# Editing a minibinder against an Arf-GAP domain protein

The target is an Arf-GAP domain-containing protein from Phytophthora kernoviae.

Target sequence: MAKSSSANEKHQEERLIQELRDFQRSNVTNRRCFDCNEMMPQYVCLDFNTFVCTACSGIHREFAHRVKSISMSKFTESEVKNMVKFGGNEVNTLCKFYAIMKG

Starting 80-residue binder: PSHEEFVKMYLEEIKGLVSPKDYKKFEKLADKLLKKRMPKFVSDLFMILLDALEDAEGDTKEVERKTKAGIEFLEGQAAQ

This is the structural model for those sequences.
Amino acid sequence: MAKSSSANEKHQEERLIQELRDFQRSNVTNRRCFDCNEMMPQYVCLDFNTFVCTACSGIHREFAHRVKSISMSKFTESEVKNMVKFGGNEVNTLCKFYAIMKG
Amino acid sequence: PSHEEFVKMYLEEIKGLVSPKDYKKFEKLADKLLKKRMPKFVSDLFMILLDALEDAEGDTKEVERKTKAGIEFLEGQAAQ
């Protein structure tokens, strides 16, 4: 049972990032920026649980939204769960389309 | 109903209510989505479209407007 707390923490961080990348890879909508459709977004917006590109992440930050780089940030279990189970670009796209159809 | 059946239901409902050109365009885009996207996404999308048709209550101008909005949306989705 290997356990410096640092080694366990690092393995959990790597697993969480891998889970996010697996989620991104599994659905084509997650491979395009939710806001501008640019290919292969490298950020998540935690306020809306969307995948966004670098440029749009900067715009979100200007509005005080929380954004994290997938490769360079630490994620909590809750943040990844919210993305994978309740978020992603697909569900947000359907919410947007529903609003359009009800307008 | 299956995702394919929802697509078929919508296509049948708009047949004769929109131009033949728009109908064919919608049909091709829907077929592309059926091949590229998860069945649940296609089901949810077309359930939204069918609900919007019900809201139109037979108003052909409203049906045409909603179908054109659907075409625009599908074009964006098919480009991914």

The structures here are modeled, and every effect on binding is a prediction drawn from them rather than a measurement.

## Helices 3 and 4 opposite the target's Phe97

G70A/F73I edits binder helix 4, where Gly70 grazes the target's Phe97 and Met101, and Phe73 packs against Thr93 and Phe97. Following these edits, the target is predicted to be bound worse than by the starting design, our current lead. No reliable pose emerges; the added methyl, the lost ring or both could be responsible.

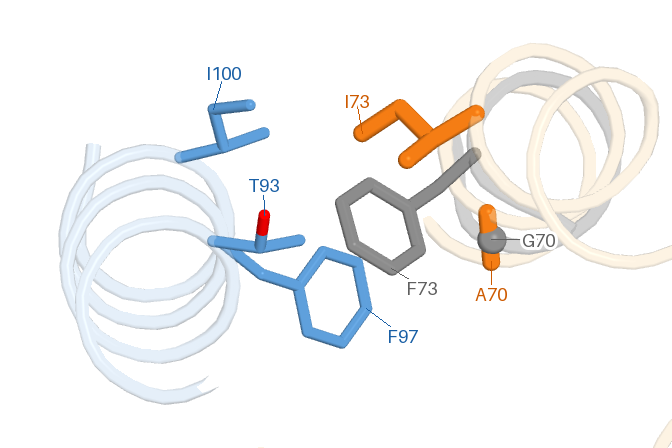
G70A/F73I overlaid on the lead's pose near Thr93, Phe97 and Ile100, with old side chains gray, new ones orange and target residues blue. These views use one predicted model apiece and draw its polar contacts as dashes; some don't hold up in repeat predictions, and the text doesn't count them.

L45Y/G70E changes Gly70 together with helix 3's Leu45, which rests on the target's Leu94 and Phe97. The mutant's predicted affinity is far lower than the current lead's. Its placement is uncertain, but both edits plausibly push bulk and polarity against a hydrophobic surface.

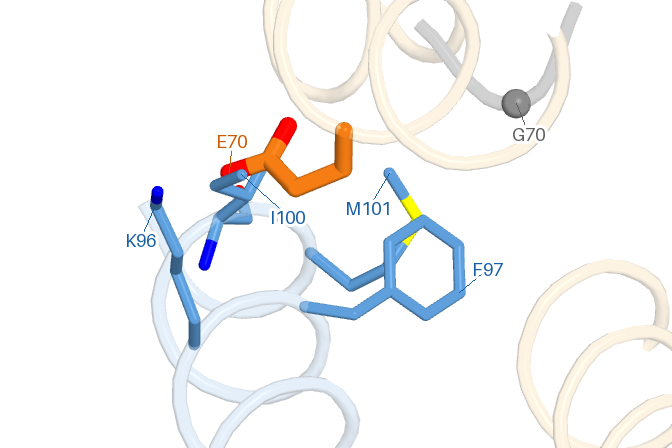
G70E overlaid on the lead's pose near the target's Lys96, Phe97, Ile100 and Met101.

G70W/Q77H pairs Gly70 with another helix 4 residue, Gln77, which brushes the target's Thr93. These edits are expected to lower affinity sharply. Again there is no dependable pose, and I suspect an indole cannot fit where glycine sat.

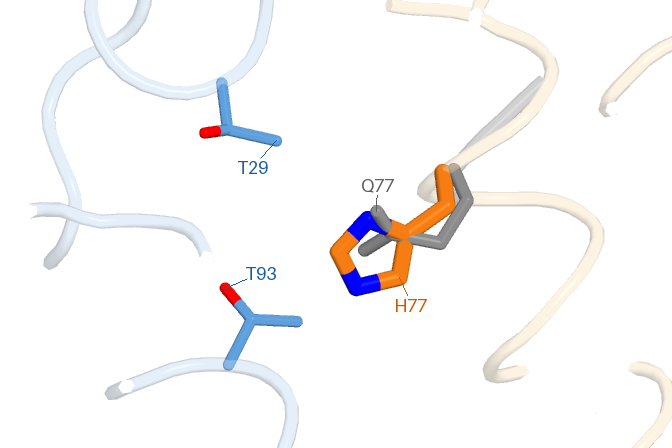
Q77H overlaid on the lead's pose near the target's Thr29 and Thr93.

## The binder's loop and helix 3 near the target's Glu90

F41Y adds a hydroxyl to helix 3's Phe41, which lies against the target's Glu90 and Leu94. The target is predicted to be bound better, and this mutant becomes the current lead. Tyr41 keeps the same partners, while the binder's Arg37 loses its salt bridge to Glu90, so the contacts do not explain the gain.

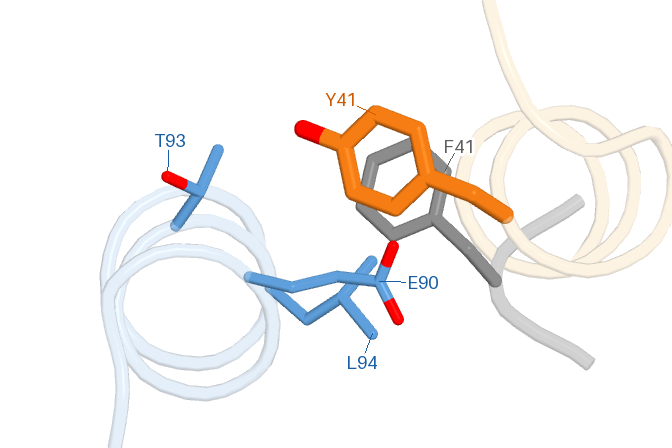
F41Y beside the target's Glu90, Thr93 and Leu94.

R37Y/Y41F takes that hydroxyl off again and replaces loop residue Arg37, now only skimming the target's Val28 and Thr29. Modeled affinity is far higher, and both edits carry forward. Tyr37 packs on Val28 and Thr29, while Phe41 reaches Thr29 and Thr93 as well as Glu90 and Leu94. Only R37Y separates this lead from the start, so it earns the credit; a ring probably covers this patch better than a flexible, charged chain.

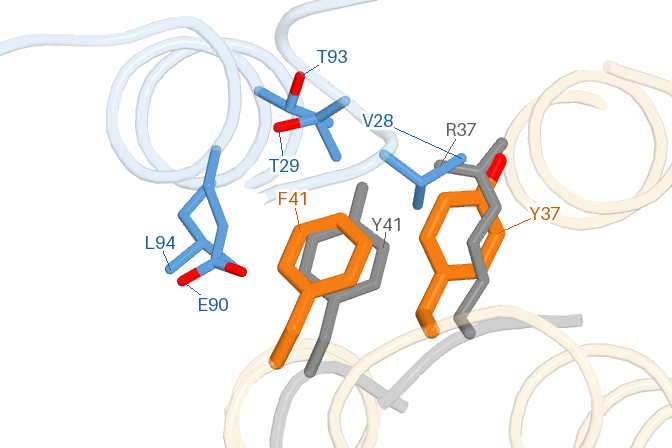
R37Y/Y41F with the target's Val28, Thr29, Glu90, Thr93 and Leu94.

F41S removes the binder ring that spans the target's Thr29, Glu90, Thr93 and Leu94. This edit is expected to reduce affinity greatly. The model finds no convincing pose, presumably because serine is too small to fill the ring's place.

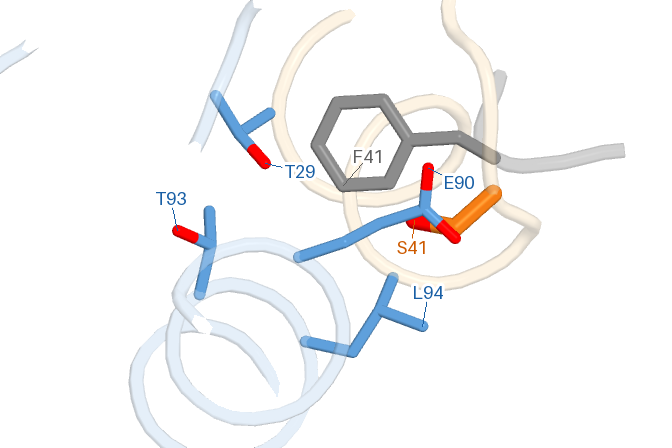
F41S overlaid on the lead's pose near the target's Thr29, Glu90, Thr93 and Leu94.

## Across the hydrophobic face and adjoining loop

L74F enlarges helix 4's Leu74, a packing partner of the target's Phe97. Following L74F, predicted binding is far worse than the current lead's. Phe74 still meets Phe97, but the binder's Phe41 loses the target's Thr29, suggesting that the extra bulk shifts the fit.

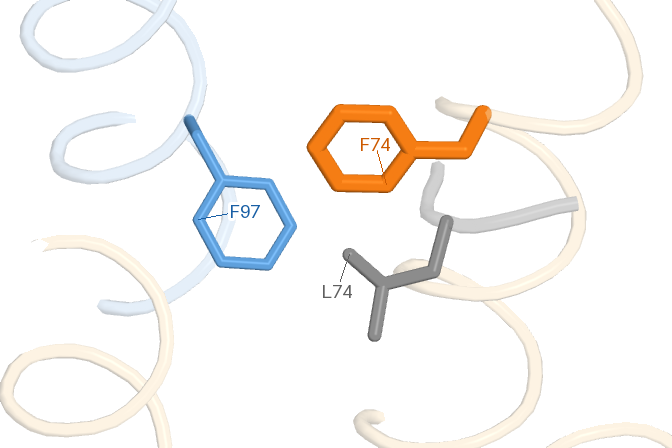
L74F beside the target's Phe97.

M38Y/G70N changes the binder's loop residue Met38, in glancing contact with the target's Ser26, Asn27 and Glu90, and Gly70, next to Phe97 and Met101. Computed affinity is much lower, with no trustworthy pose. Every Gly70 replacement so far has lost the pose, hinting at a lack of room, though each came with another edit.

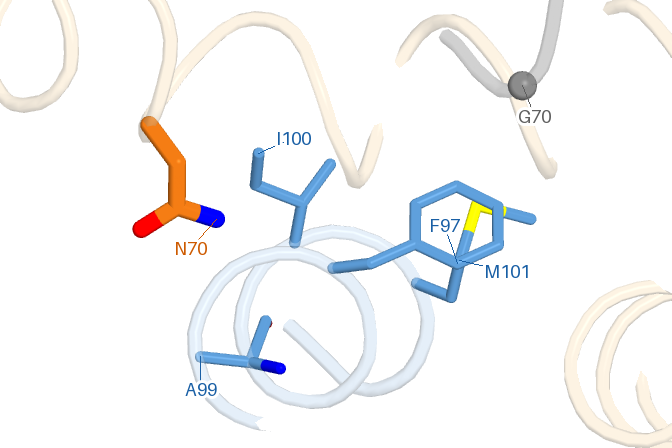
G70N overlaid on the lead's pose near the target's Phe97, Ala99, Ile100 and Met101.

M38G/F73I trims the lightly engaged Met38 and the binder's Phe73, which in this lead covers the target's Thr93, Lys96, Phe97 and Ile100. The pair is expected to lower affinity. Gly38 makes no lasting contact, and Ile73 keeps only Phe97 and Ile100. Reduced coverage is a likely cause, although glycine may also loosen the loop.

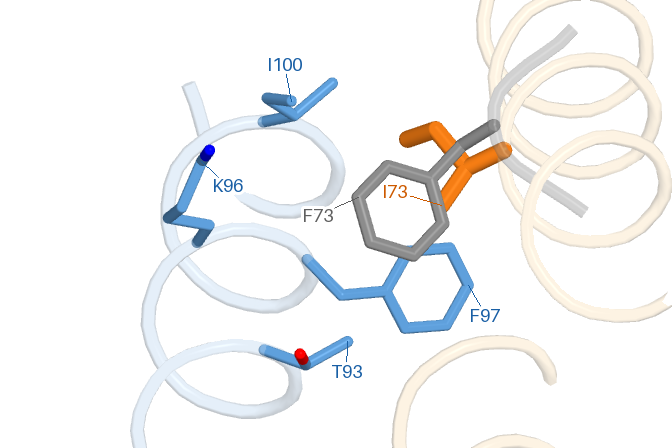
F73I with the target's Thr93, Lys96, Phe97 and Ile100.

F41R/D51S alters helix 3 at Phe41, seated between the target's Thr29 and Leu94, and at Asp51, salt-bridged to the target's Lys102. The target is predicted to be bound far worse. No pose is credible; arginine probably substitutes poorly for the ring, and serine cannot supply the bridge's charge.

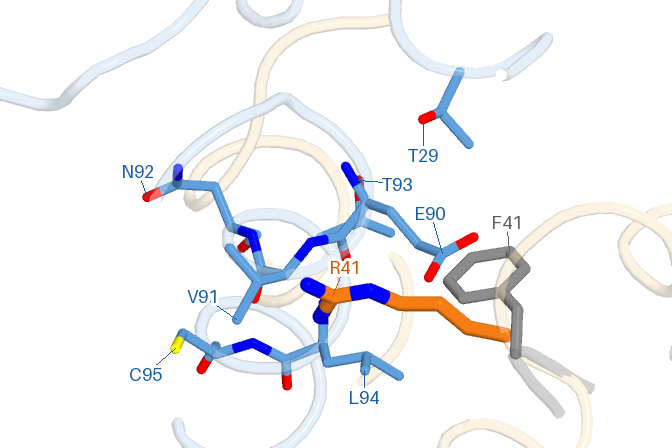
F41R overlaid on the lead's pose near the target's Thr29 and Glu90 through Cys95.

## Along the target's helix from Thr93 to its tip

F6K/R65K changes helix 1's Phe6, which has no stable target contact, and helix 4's Arg65, hydrogen-bonded to the backbone of the target's Gly103. Predicted affinity is about the same, so the current lead stays. Lys65 only brushes Gly103, while the binder's Lys66 gains packing on the target's Met101. The hydrogen bond may be dispensable, or its loss offset.

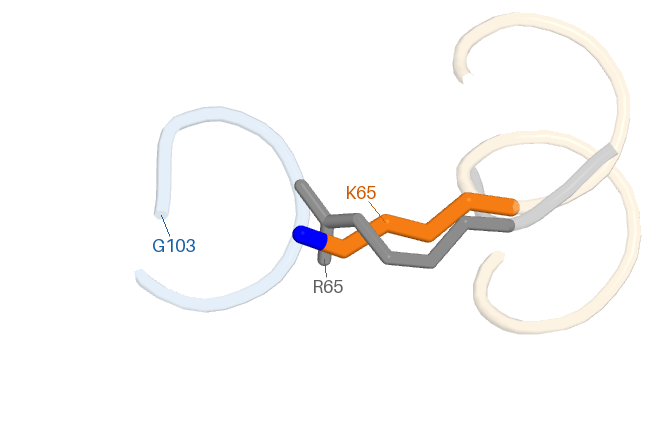
R65K beside the target's Gly103.

L45H/A52L edits helix 3, where Leu45 lies on the target's Leu94 and Phe97, and Ala52 on Met101. This combination is expected to weaken binding greatly. His45 keeps its partners, Leu52 touches Tyr98, Met101 and Lys102, and the binder's Leu49 and Lys66 pick up Met101. However, binder Phe41 loses Leu94, Ile48 loses Met101, and Asp51's salt bridge breaks. Leucine's bulk may displace the helix, or histidine may be too polar here.

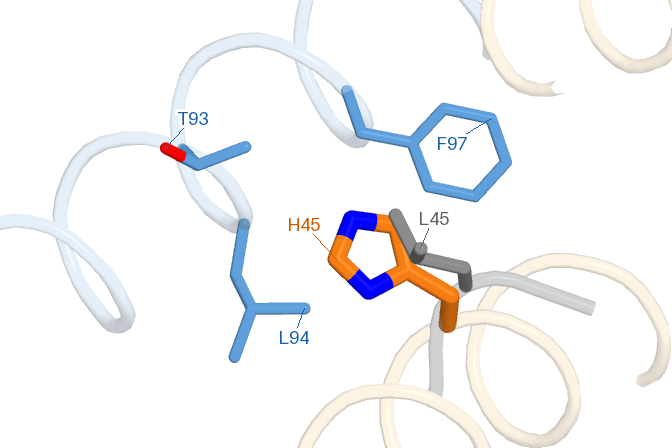
L45H with the target's Thr93, Leu94 and Phe97.

D51S/A52L replaces the binder residues that pair with the target's Lys102 and touch Met101, respectively. Following these edits, modeled binding is far worse, and the pose is unresolved. Lost charge and crowding are both plausible causes.

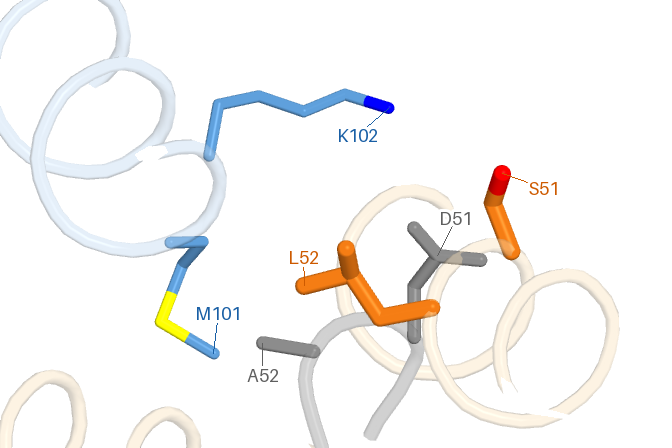
D51S/A52L overlaid on the lead's pose near the target's Met101 and Lys102.

F73Y puts a hydroxyl on the binder ring covering the target's Thr93, Lys96, Phe97 and Ile100. The mutant's predicted affinity is far below the current lead's. Tyr73 hydrogen-bonds to the Thr93 backbone and keeps its packing except on Lys96. The new bond may not repay the cost of desolvating the hydroxyl and repositioning the ring.

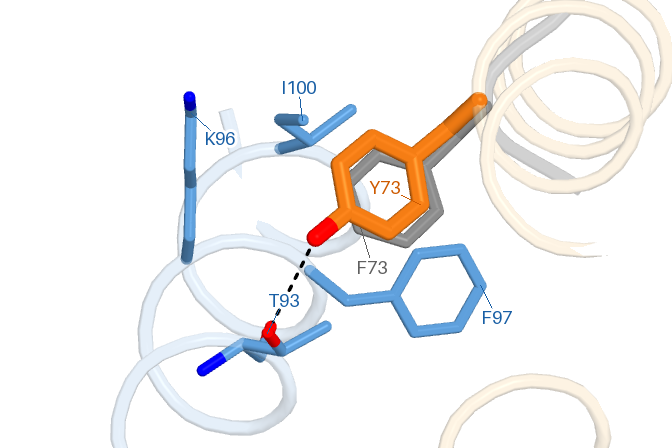
F73Y with the target's Thr93, Lys96, Phe97 and Ile100.

D51A/F73L changes that same ring and the binder's salt-bridge partner for the target's Lys102. These edits are expected to cut affinity steeply. Ala51 has no persistent contact, and Leu73 packs on Phe97 and Met101 instead. The binder's Leu49 and Lys66 gain Met101 and Gln77 gains Phe97, but Phe41 loses Thr29, Leu45 loses Leu94, and Leu49 loses Phe97. The interface seems to slip, though either edit could be responsible.

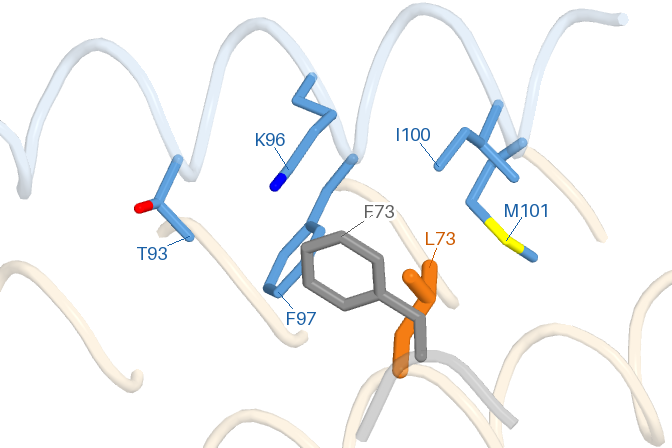
F73L with the target's Thr93, Lys96, Phe97, Ile100 and Met101.

## The loops at the rim

M38S/Q80R changes the binder's Met38, grazing the target's Ser26, Asn27 and Glu90, and Gln80, which packs against and hydrogen-bonds to the target's Asn37. The target is predicted to be bound better, making this mutant the current lead. Ser38 just brushes Glu90, while Arg80 keeps both interactions with Asn37 and adds a hydrogen bond to the backbone of the target's Cys33. Arginine's reach may explain the gain, but neither edit is tested alone.

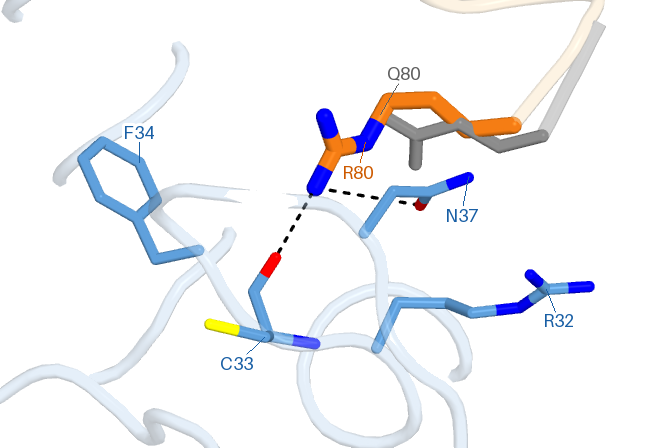
Q80R with the target's Arg32, Cys33, Phe34 and Asn37.

## What this target wants from a binder

The best design carries R37Y/M38S/Q80R. It has a confidently modeled interface and is predicted to bind far better than the start.

Final sequence: PSHEEFVKMYLEEIKGLVSPKDYKKFEKLADKLLKKYSPKFVSDLFMILLDALEDAEGDTKEVERKTKAGIEFLEGQAAR

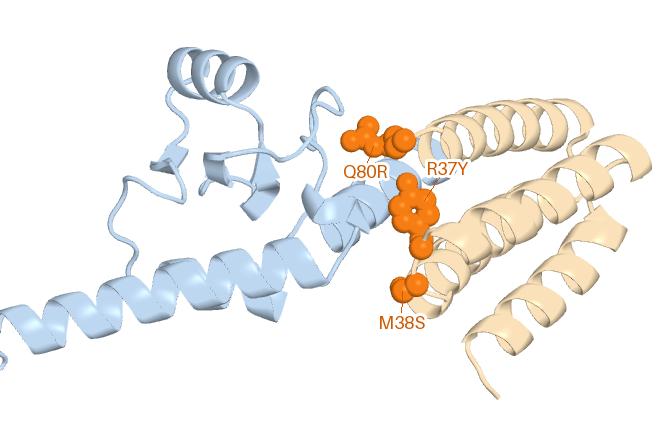
The final complex, with the target pale blue, the binder pale orange and side chains that differ from the start as orange spheres.

The predictions favor a close hydrophobic fit along the target helix bearing Leu94, Phe97 and Met101. On the binder, that means an aromatic ring at 41, phenylalanine at 73 and leucine at 74, with Leu45, Ile48 and Leu49 completing the surface. Small residues, Ala52 and Gly70, look safest, although that evidence comes from paired edits.

At the edges, the clearest predicted gain comes from the binder's Tyr37 over the target's Val28 and Thr29. The models also favor Ser38 together with Arg80, and keeping Asp51, which like the binder's Asp55 pairs with the target's Lys102.

They disfavor stripping the ring from binder position 41, adding a hydroxyl at 73 or enlarging 74. A new contact is not enough in itself, since several mutants gain one while losing established packing, and are predicted to bind far worse.